# Designing a minibinder against Probable N-acetyltransferase 14

The target is Probable N-acetyltransferase 14 from Chitinophagaceae.

Target sequence: MIFKTIAHLSDAYNEMLELRVRVLLSPIGIPASYIIPEKEARDFLLGAYDNDKLVGCCILTDRGNAQVQLRQMAVDTSVQGTGVGAELIRYAEKVAKENGFRTLFMHARNPVIGFYEKCGYKIVGAEFFEVDLGHHRMEKEIGA

Starting binder sequence: MSVEEIIERFEDRFLSPEEREAFERFVRRVRRRIRREGFSGSSGAEEALREAVIAFILKFFDNF

The predicted pose of the binder on its target:
Amino acid sequence: MIFKTIAHLSDAYNEMLELRVRVLLSPIGIPASYIIPEKEARDFLLGAYDNDKLVGCCILTDRGNAQVQLRQMAVDTSVQGTGVGAELIRYAEKVAKENGFRTLFMHARNPVIGFYEKCGYKIVGAEFFEVDLGHHRMEKEIGA
Amino acid sequence: MSVEEIIERFEDRFLSPEEREAFERFVRRVRRRIRREGFSGSSGAEEALREAVIAFILKFFDNF
Repeated sequence: MIFKTIAHLSDAYNEMLELRVRVLLSPIGIPASYIIPEKEARDFLLGAYDNDKLVGCCILTDRGNAQVQLRQMAVDTSVQGTGVGAELIRYAEKVAKENGFRTLFMHARNPVIGFYEKCGYKIVGAEFFEVDLGHHRMEKEIGA
Repeated sequence: MSVEEIIERFEDRFLSPEEREAFERFVRRVRRRIRREGFSGSSGAEEALREAVIAFILKFFDNF
């Protein structure tokens, strides 16, 4: 696997959009227009490549106070269960640290808490609900 | 694609058993609201349910 930062509106960004649609939206009949490229113009866009094919991606969004949020994780079914998600998160931590962030966090649905715990993330604060589903904020300190 | 198929695919692909129960409660609440608001004909009721379901799913993806 090779991990890369993707430039907004590049050809690689279009490949990232196609992956996200194929993995997240198309299987349940949701149109690609859900993704609005302008809203991601300032995000860090990260990709995982297997022999030049994009097979995983995620987004880092600056939330101020040296905090960055991991969002929009998508891993191609062909590489699910191979550890690509965890490797992509480690790459995200490297990118976040290089850009001066001190905290990387996510809003984890209850079923995926164990995955992030194995990556070294810890629950912070009380459970909260979005769309009637339970979530926790999970954090890792990545900077000094 | 019918709204019932969207519901089934979303539940199967993205939700744990406990989350499916929460989502199904949401769907039942929306169906009750649609009946109270007097939607007649299956196509009007289906479109109203579809819109509510898609909004839920988009919000589900918005933060993750």

Every gain, loss or lack of change described here, like every structure, is computed rather than measured.

## The helical face and the C terminus

Q: How does Phe61Leu, in the binder's helix 3, compare with the starting design?

A: It is predicted to be tolerated. Phe61 rests against target Leu24, Leu25 and Ile28. Leucine gives up that packing but keeps the backbone hydrogen bond to target Gln72, which suggests that the ring is dispensable here. With no gain, the starting design remains the template, the best design so far on which each mutant is built.

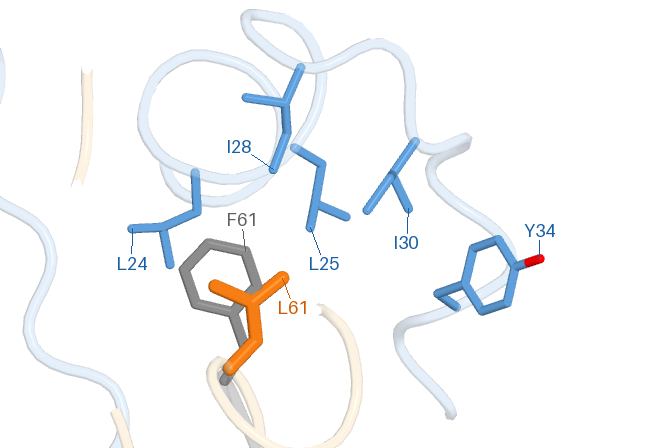
Phe61Leu, with the old side chain in gray, the new one in orange and target residues including Leu24, Leu25 and Ile28 in blue. The close-ups each come from a single predicted structure, whose polar contacts are dashed; the discussion ignores those that don't recur across predictions.

Q: What does Arg13Glu/Phe14Trp/Glu19Met/Phe56Met, spread over all three helices, do?

A: The mutant ranks far worse and is dropped. The original residues meet target Val23, Leu24, Pro27 and Ile28 on one side, and Arg109, Pro111, Val131 and Leu133 on the other. Methionine cannot reproduce the salt bridge from binder Glu19 to target Arg109, but the mutant cannot be placed reliably on the target, and no single mutation can be blamed.

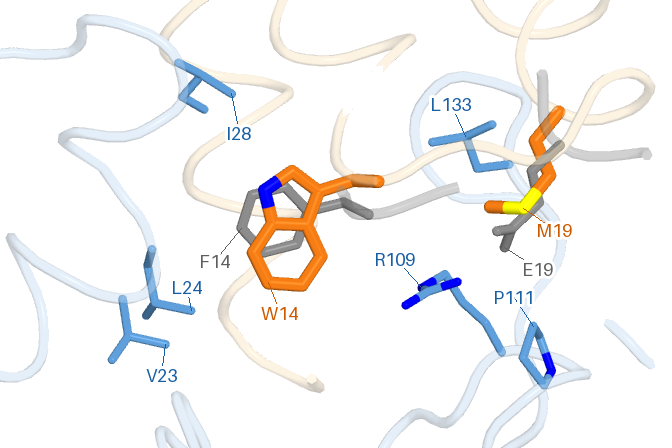
Glu19Met and Phe14Trp with target Leu24, Ile28, Arg109 and Leu133.

Q: How does Phe64Met, at the binder's C terminus, fare?

A: The modelled interface improves. Phenylalanine only grazes the target, whereas methionine lies against target Leu24 and forms backbone-to-backbone hydrogen bonds with Gln72 and Met73. Binder Phe61 loses its own bond to target Gln72 in exchange. A slimmer, flexible side chain probably lets the tail settle along this loop. The mutant becomes the template.

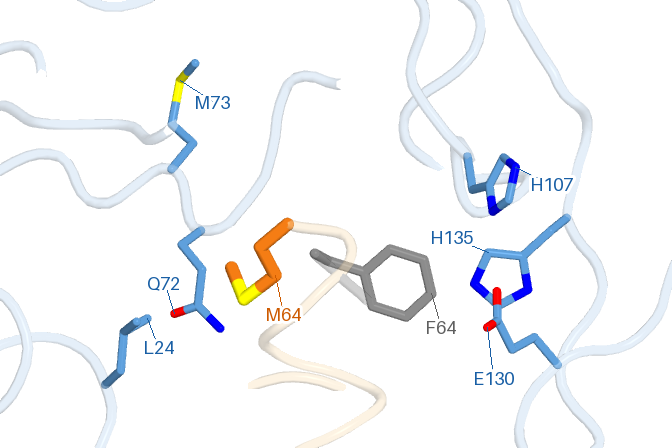
Phe64Met with target Leu24, Gln72 and Met73.

Q: What follows from changing both ends of the binder with Met1Gln/Met64Tyr?

A: The pair is disfavored by the calculation and is not kept. Gln1 loses methionine's packing against target Gly29. Tyr64 retains the contacts with target Leu24 and Gln72 but not the backbone bond to Met73. A ring may again fit the tail poorly, although the two mutations are not tested separately.

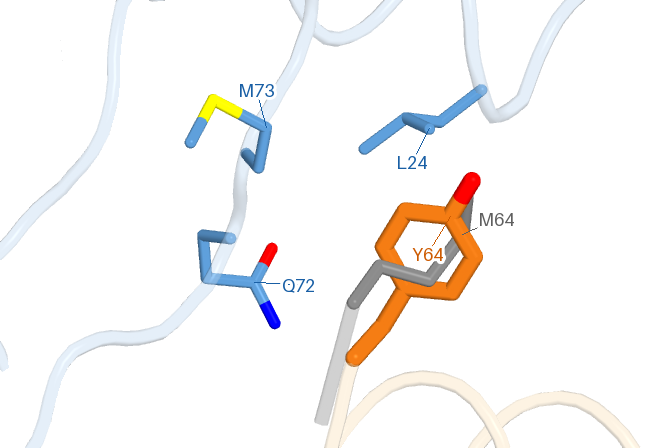
Met64Tyr beside target Leu24, Gln72 and Met73.

Q: What is the effect of Asp62Glu, which lengthens an acidic side chain in helix 3?

A: It is predicted to be damaging, so the template stands. Asp62 forms a salt bridge with target Arg71 and hydrogen bonds with Gln72, while glutamate only skims them in this model. Binder Ile54 also loses contact with target Ile30. The charge is the same, so the extra length may disturb the local fit in this template.

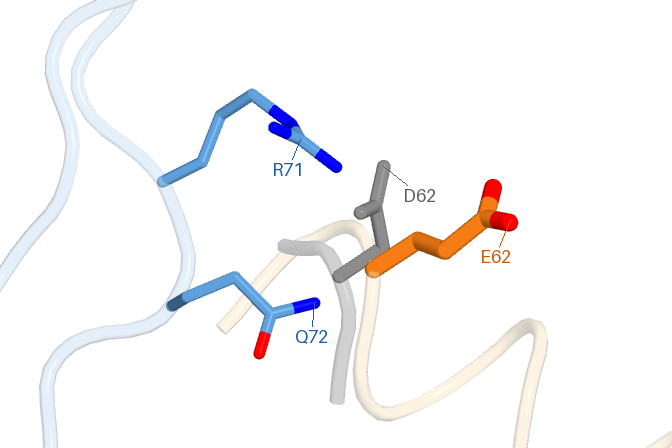
Asp62Glu with target Arg71 and Gln72.

## Helices 1 and 2 and their surroundings

Q: How does the charge reversal Glu24Arg in helix 2 rank?

A: About level with the template, which is retained. Neither side chain makes lasting contact with the target, which probably explains why the charge matters little.

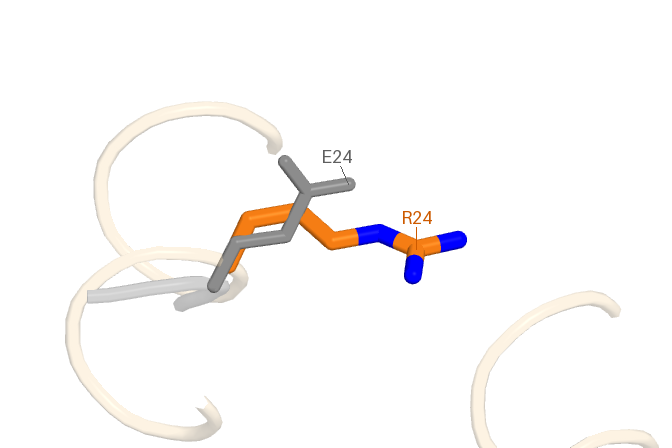
Glu24Arg, with no target residue near enough to draw.

Q: What happens with Phe14Leu in helix 1?

A: The mutant is a poorer predicted binder and is set aside. Phe14 covers target Leu24 and Ile28, while leucine leaves that patch and merely brushes Arg109. A new salt bridge between binder Lys59 and target Glu130 does not compensate. Being hydrophobic seems insufficient here without the reach of the ring.

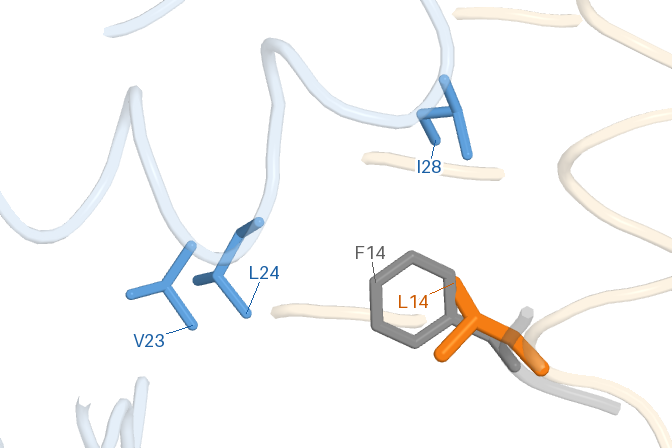
Phe14Leu with target Val23, Leu24 and Ile28.

Q: How does Ile6Met/Pro17Gly/Ala22Pro/Asp62Glu, involving all three helices, compare?

A: It is predicted to be advantageous, and all four mutations enter the template. Pro22 settles against target Leu133, which alanine hardly reached. Binder Met1 gains contact with target Ile28, and binder Ser16 with target Pro111. Position 6 stays marginal, position 17 stays off the target, and Glu62 again loosens the contacts with target Arg71 and Gln72.

Since Asp62Glu alone is disfavored, the other mutations presumably offset or accommodate it, but none can be credited individually.

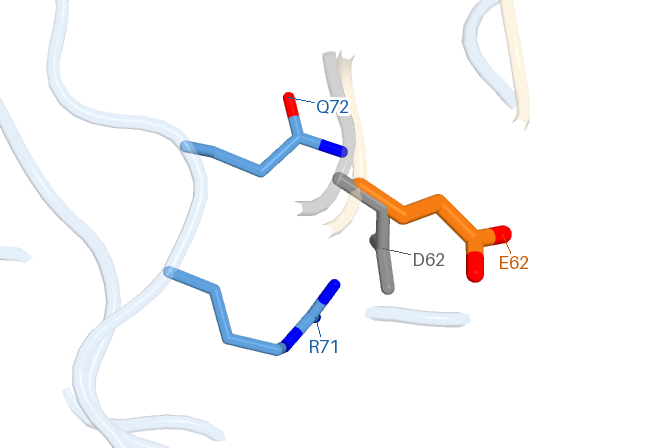
Asp62Glu beside target Arg71 and Gln72.

Q: What does removing a charge from helix 1 with Arg13Leu do?

A: The ranking hardly moves, and the template keeps arginine. Leucine cannot donate the hydrogen bond to the backbone of target Val23, but it still lies against Pro27. That bond appears to add little overall.

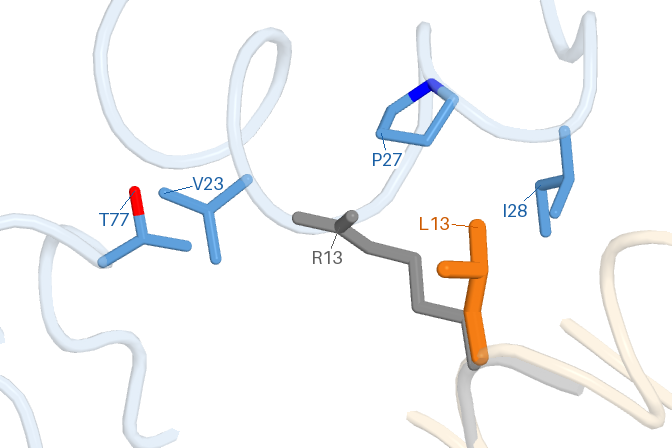
Arg13Leu with target Val23, Pro27 and Ile28.

Q: What comes of Phe14Tyr/Leu58Met, in helices 1 and 3?

A: The pair is predicted to be tolerated but is not adopted. Tyr14 preserves the ring's packing on target Leu24 and Ile28 and adds hydrogen bonds to the backbone of Val23 and Leu24. Met58 extends beyond target Tyr34 to Leu25 and Ile30. Meanwhile, binder Ser16 leaves target Pro111, and binder Pro22 shifts from target Leu133 to Asp132. The gains and losses may cancel.

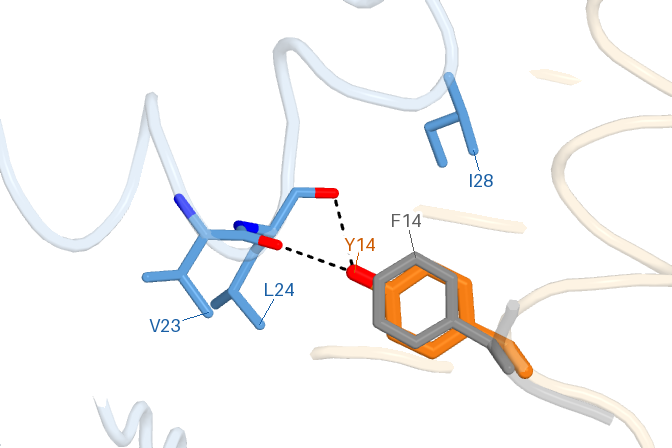
Phe14Tyr with target Val23, Leu24 and Ile28.

## Along helix 3

Q: How does a larger ring, Phe61Trp, fare?

A: The modelled interface deteriorates, so phenylalanine stays. Tryptophan keeps target Leu24 and Leu25, loses Ile28 and reaches Arg20, Ile35 and Gln72. Leucine also loses target Ile28 from this position yet is tolerated in the starting design, so awkward bulk is the likelier explanation. Wider contact need not mean a better fit.

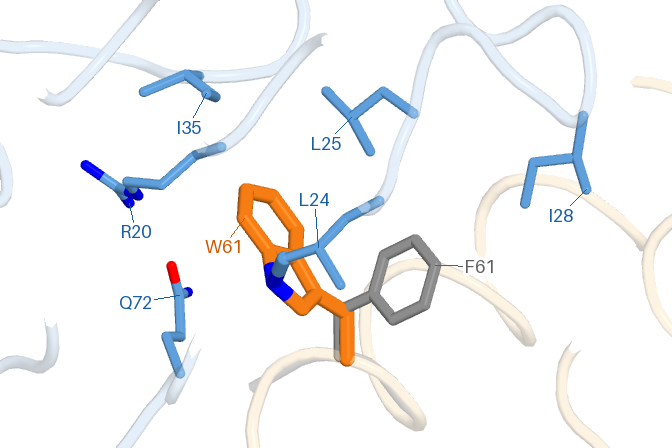
Phe61Trp among target Arg20, Leu24, Leu25, Ile28, Ile35 and Gln72.

Q: What is the result of Ile34Leu/Ile57Ala, in helices 2 and 3?

A: The mutant ranks better and becomes the template. Binder position 34 has no stable target contact before or after, and Ala57 gives up most of isoleucine's packing on target Ile28 and Ile30. Farther along, binder Asn63 gains packing and a hydrogen bond with target His135, and binder Met64 recovers a backbone bond to target Gln72. A smaller side chain may let helix 3 sit differently, though neither mutation is tested alone.

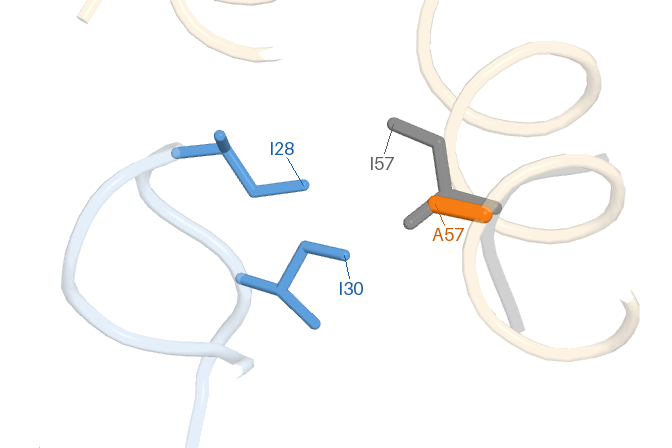
Ile57Ala with target Ile28 and Ile30.

Q: Does Ala45Gly, early in helix 3, alter the prediction?

A: It is essentially neutral and is not carried forward. Neither residue engages the target steadily. Glycine often destabilizes helices, but no clear cost appears here.

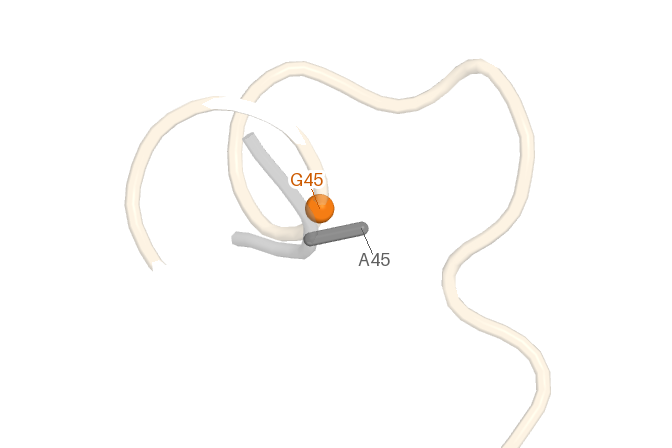
Ala45Gly, with no target residue within drawing range.

## Polar positions around the interface

Q: How does Phe14Tyr/Glu18Ser/Glu19Tyr/Lys59Ile, spanning the three helices, rank?

A: Far worse, and it is discarded. Tyr19 keeps contact with target Pro111 but loses Leu133 and the salt bridge to Arg109. Ile59 still meets target Glu130 and Val131, without lysine's salt bridge to Glu130. Tyr14 bonds to the target backbone but no longer packs against Leu24, and Ser18 gives up a marginal contact. Binder Arg9, Ser16 and Glu62 lose contacts too.

Since Phe14Tyr is tolerated in another combination, the lost charge pairs are plausible, though unproven, causes.

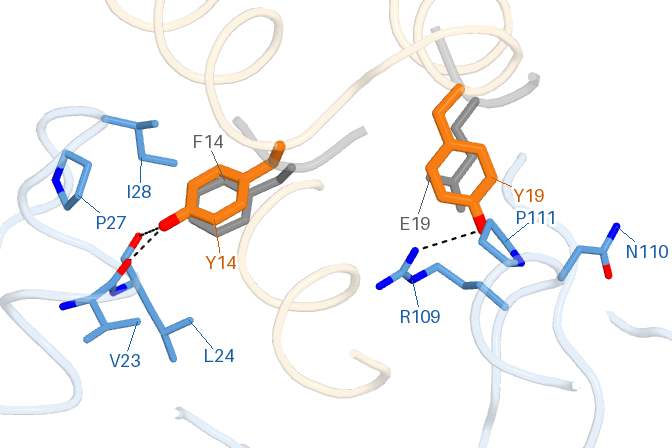
Phe14Tyr and Glu19Tyr with target Val23, Leu24, Ile28, Arg109 and Pro111.

Q: What does Arg13Leu do in the current template?

A: It is again predicted to be tolerated, and arginine stays. Leucine keeps the contact with target Pro27 and loses the bond to Val23, while binder Arg9 slips off target Ile28. A similar result in two templates supports the inference that this hydrogen bond is optional.

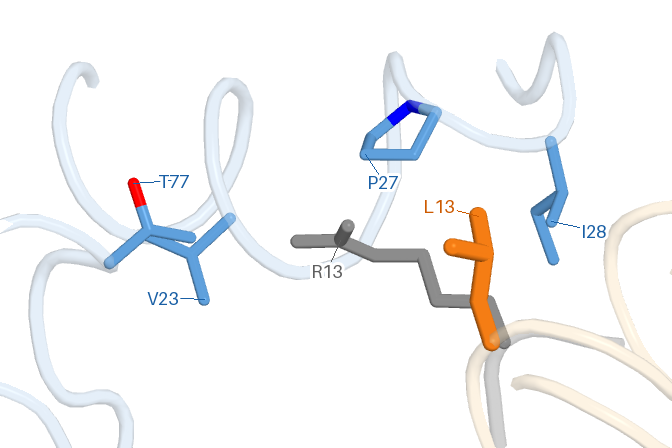
Arg13Leu beside target Val23, Pro27 and Ile28.

Q: How does adding a charge early in helix 3 with Gly44Glu fare?

A: The calculation shows no clear preference, leaving the template unchanged. Neither glycine nor glutamate holds a contact with the target, so the new charge apparently finds no partner there.

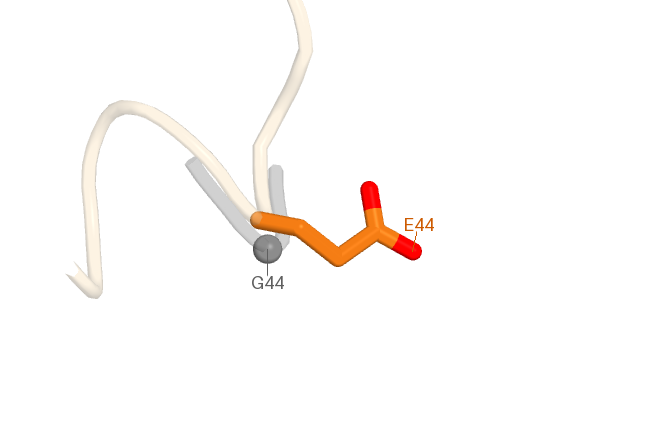
Gly44Glu, with no target residue close enough to show.

Q: What is the effect of Arg9Met/Leu58Gln/Asn63Thr/Met64Leu, in helix 1, helix 3 and the tail?

A: It is predicted to be severely damaging and is not kept. Met9 loses arginine's bond to the backbone of target Pro27 and its packing on Ile28. Thr63 keeps the hydrogen bond to target His135 but not that to Glu130. Leu64 loses the packing on target Leu24 and the backbone bonds to Gln72 and Met73, and binder Glu62 also loses its backbone bond to target Gln72.

New hydrogen bonds, from binder Gln58 to target Tyr34 and from binder Phe61 to target Gln72, do not make up the difference. Loosening of the tail may contribute, but its share is unknown.

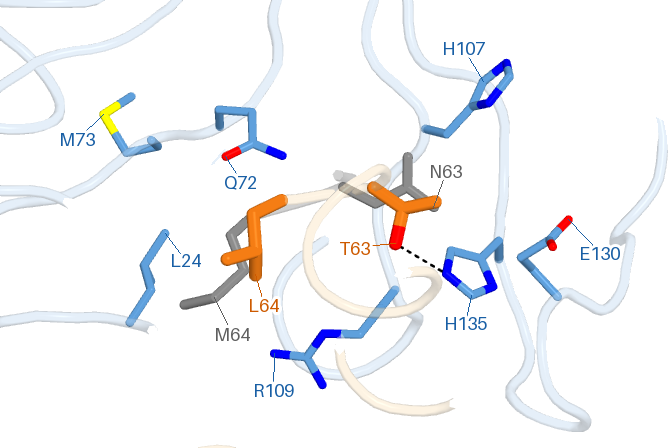
Met64Leu and Asn63Thr with target Leu24, Gln72, Met73, Glu130 and His135.

## The interface as a whole

The best design carries Ile6Met/Pro17Gly/Ala22Pro/Ile34Leu/Ile57Ala/Asp62Glu/Phe64Met. It ranks far better than the start, and its interface is predicted with confidence.

Final binder sequence: MSVEEMIERFEDRFLSGEEREPFERFVRRVRRRLRREGFSGSSGAEEALREAVIAFALKFFENM

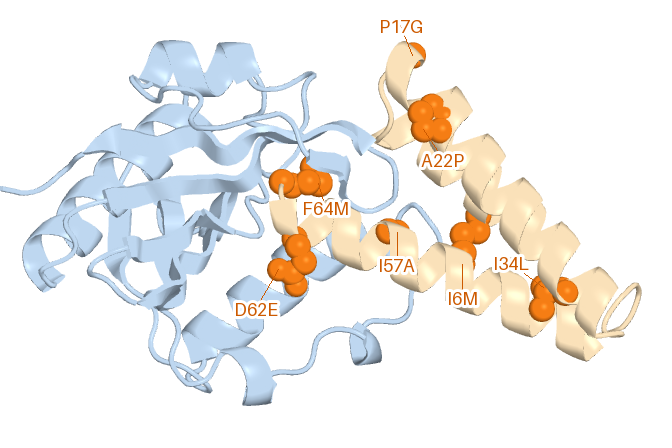
The whole final complex, with the target in pale blue, the binder in pale orange and side chains that differ from the start as orange spheres.

The predictions favor hydrophobic cover for target Leu24, Leu25 and Ile28, supplied by binder Phe10, Phe14 and Phe61. Position 14 seems to need a ring of about phenylalanine's size, while position 61 also accepts leucine. Binder Ile54 and Leu58 rest on target Tyr34, and alanine suffices at position 57.

At the C terminus they favor Met64, the only mutation here to improve the ranking on its own, with its backbone paired to target Gln72 and Met73. Binder Asn63 bonds to target Glu130 and His135. An acid at position 62 faces target Arg71 and Gln72: aspartate is preferred in the direct comparison, although glutamate makes these contacts in the final model.

Elsewhere the favored design matches charges, pairing binder Glu19, Arg29 and Lys59 with target Arg109, Asp132 and Glu130 respectively, while binder Pro22, Phe56 and Phe60 surround target Leu133. The mutations tried at binder positions 24, 44 and 45, and leucine at 13, make little difference.

The predictions argue against leucine at binder position 14 and tryptophan at 61. Less directly, because the evidence comes from combined mutations, they also argue against removing the charges at 19 and 59 or replacing Met64 with tyrosine or leucine.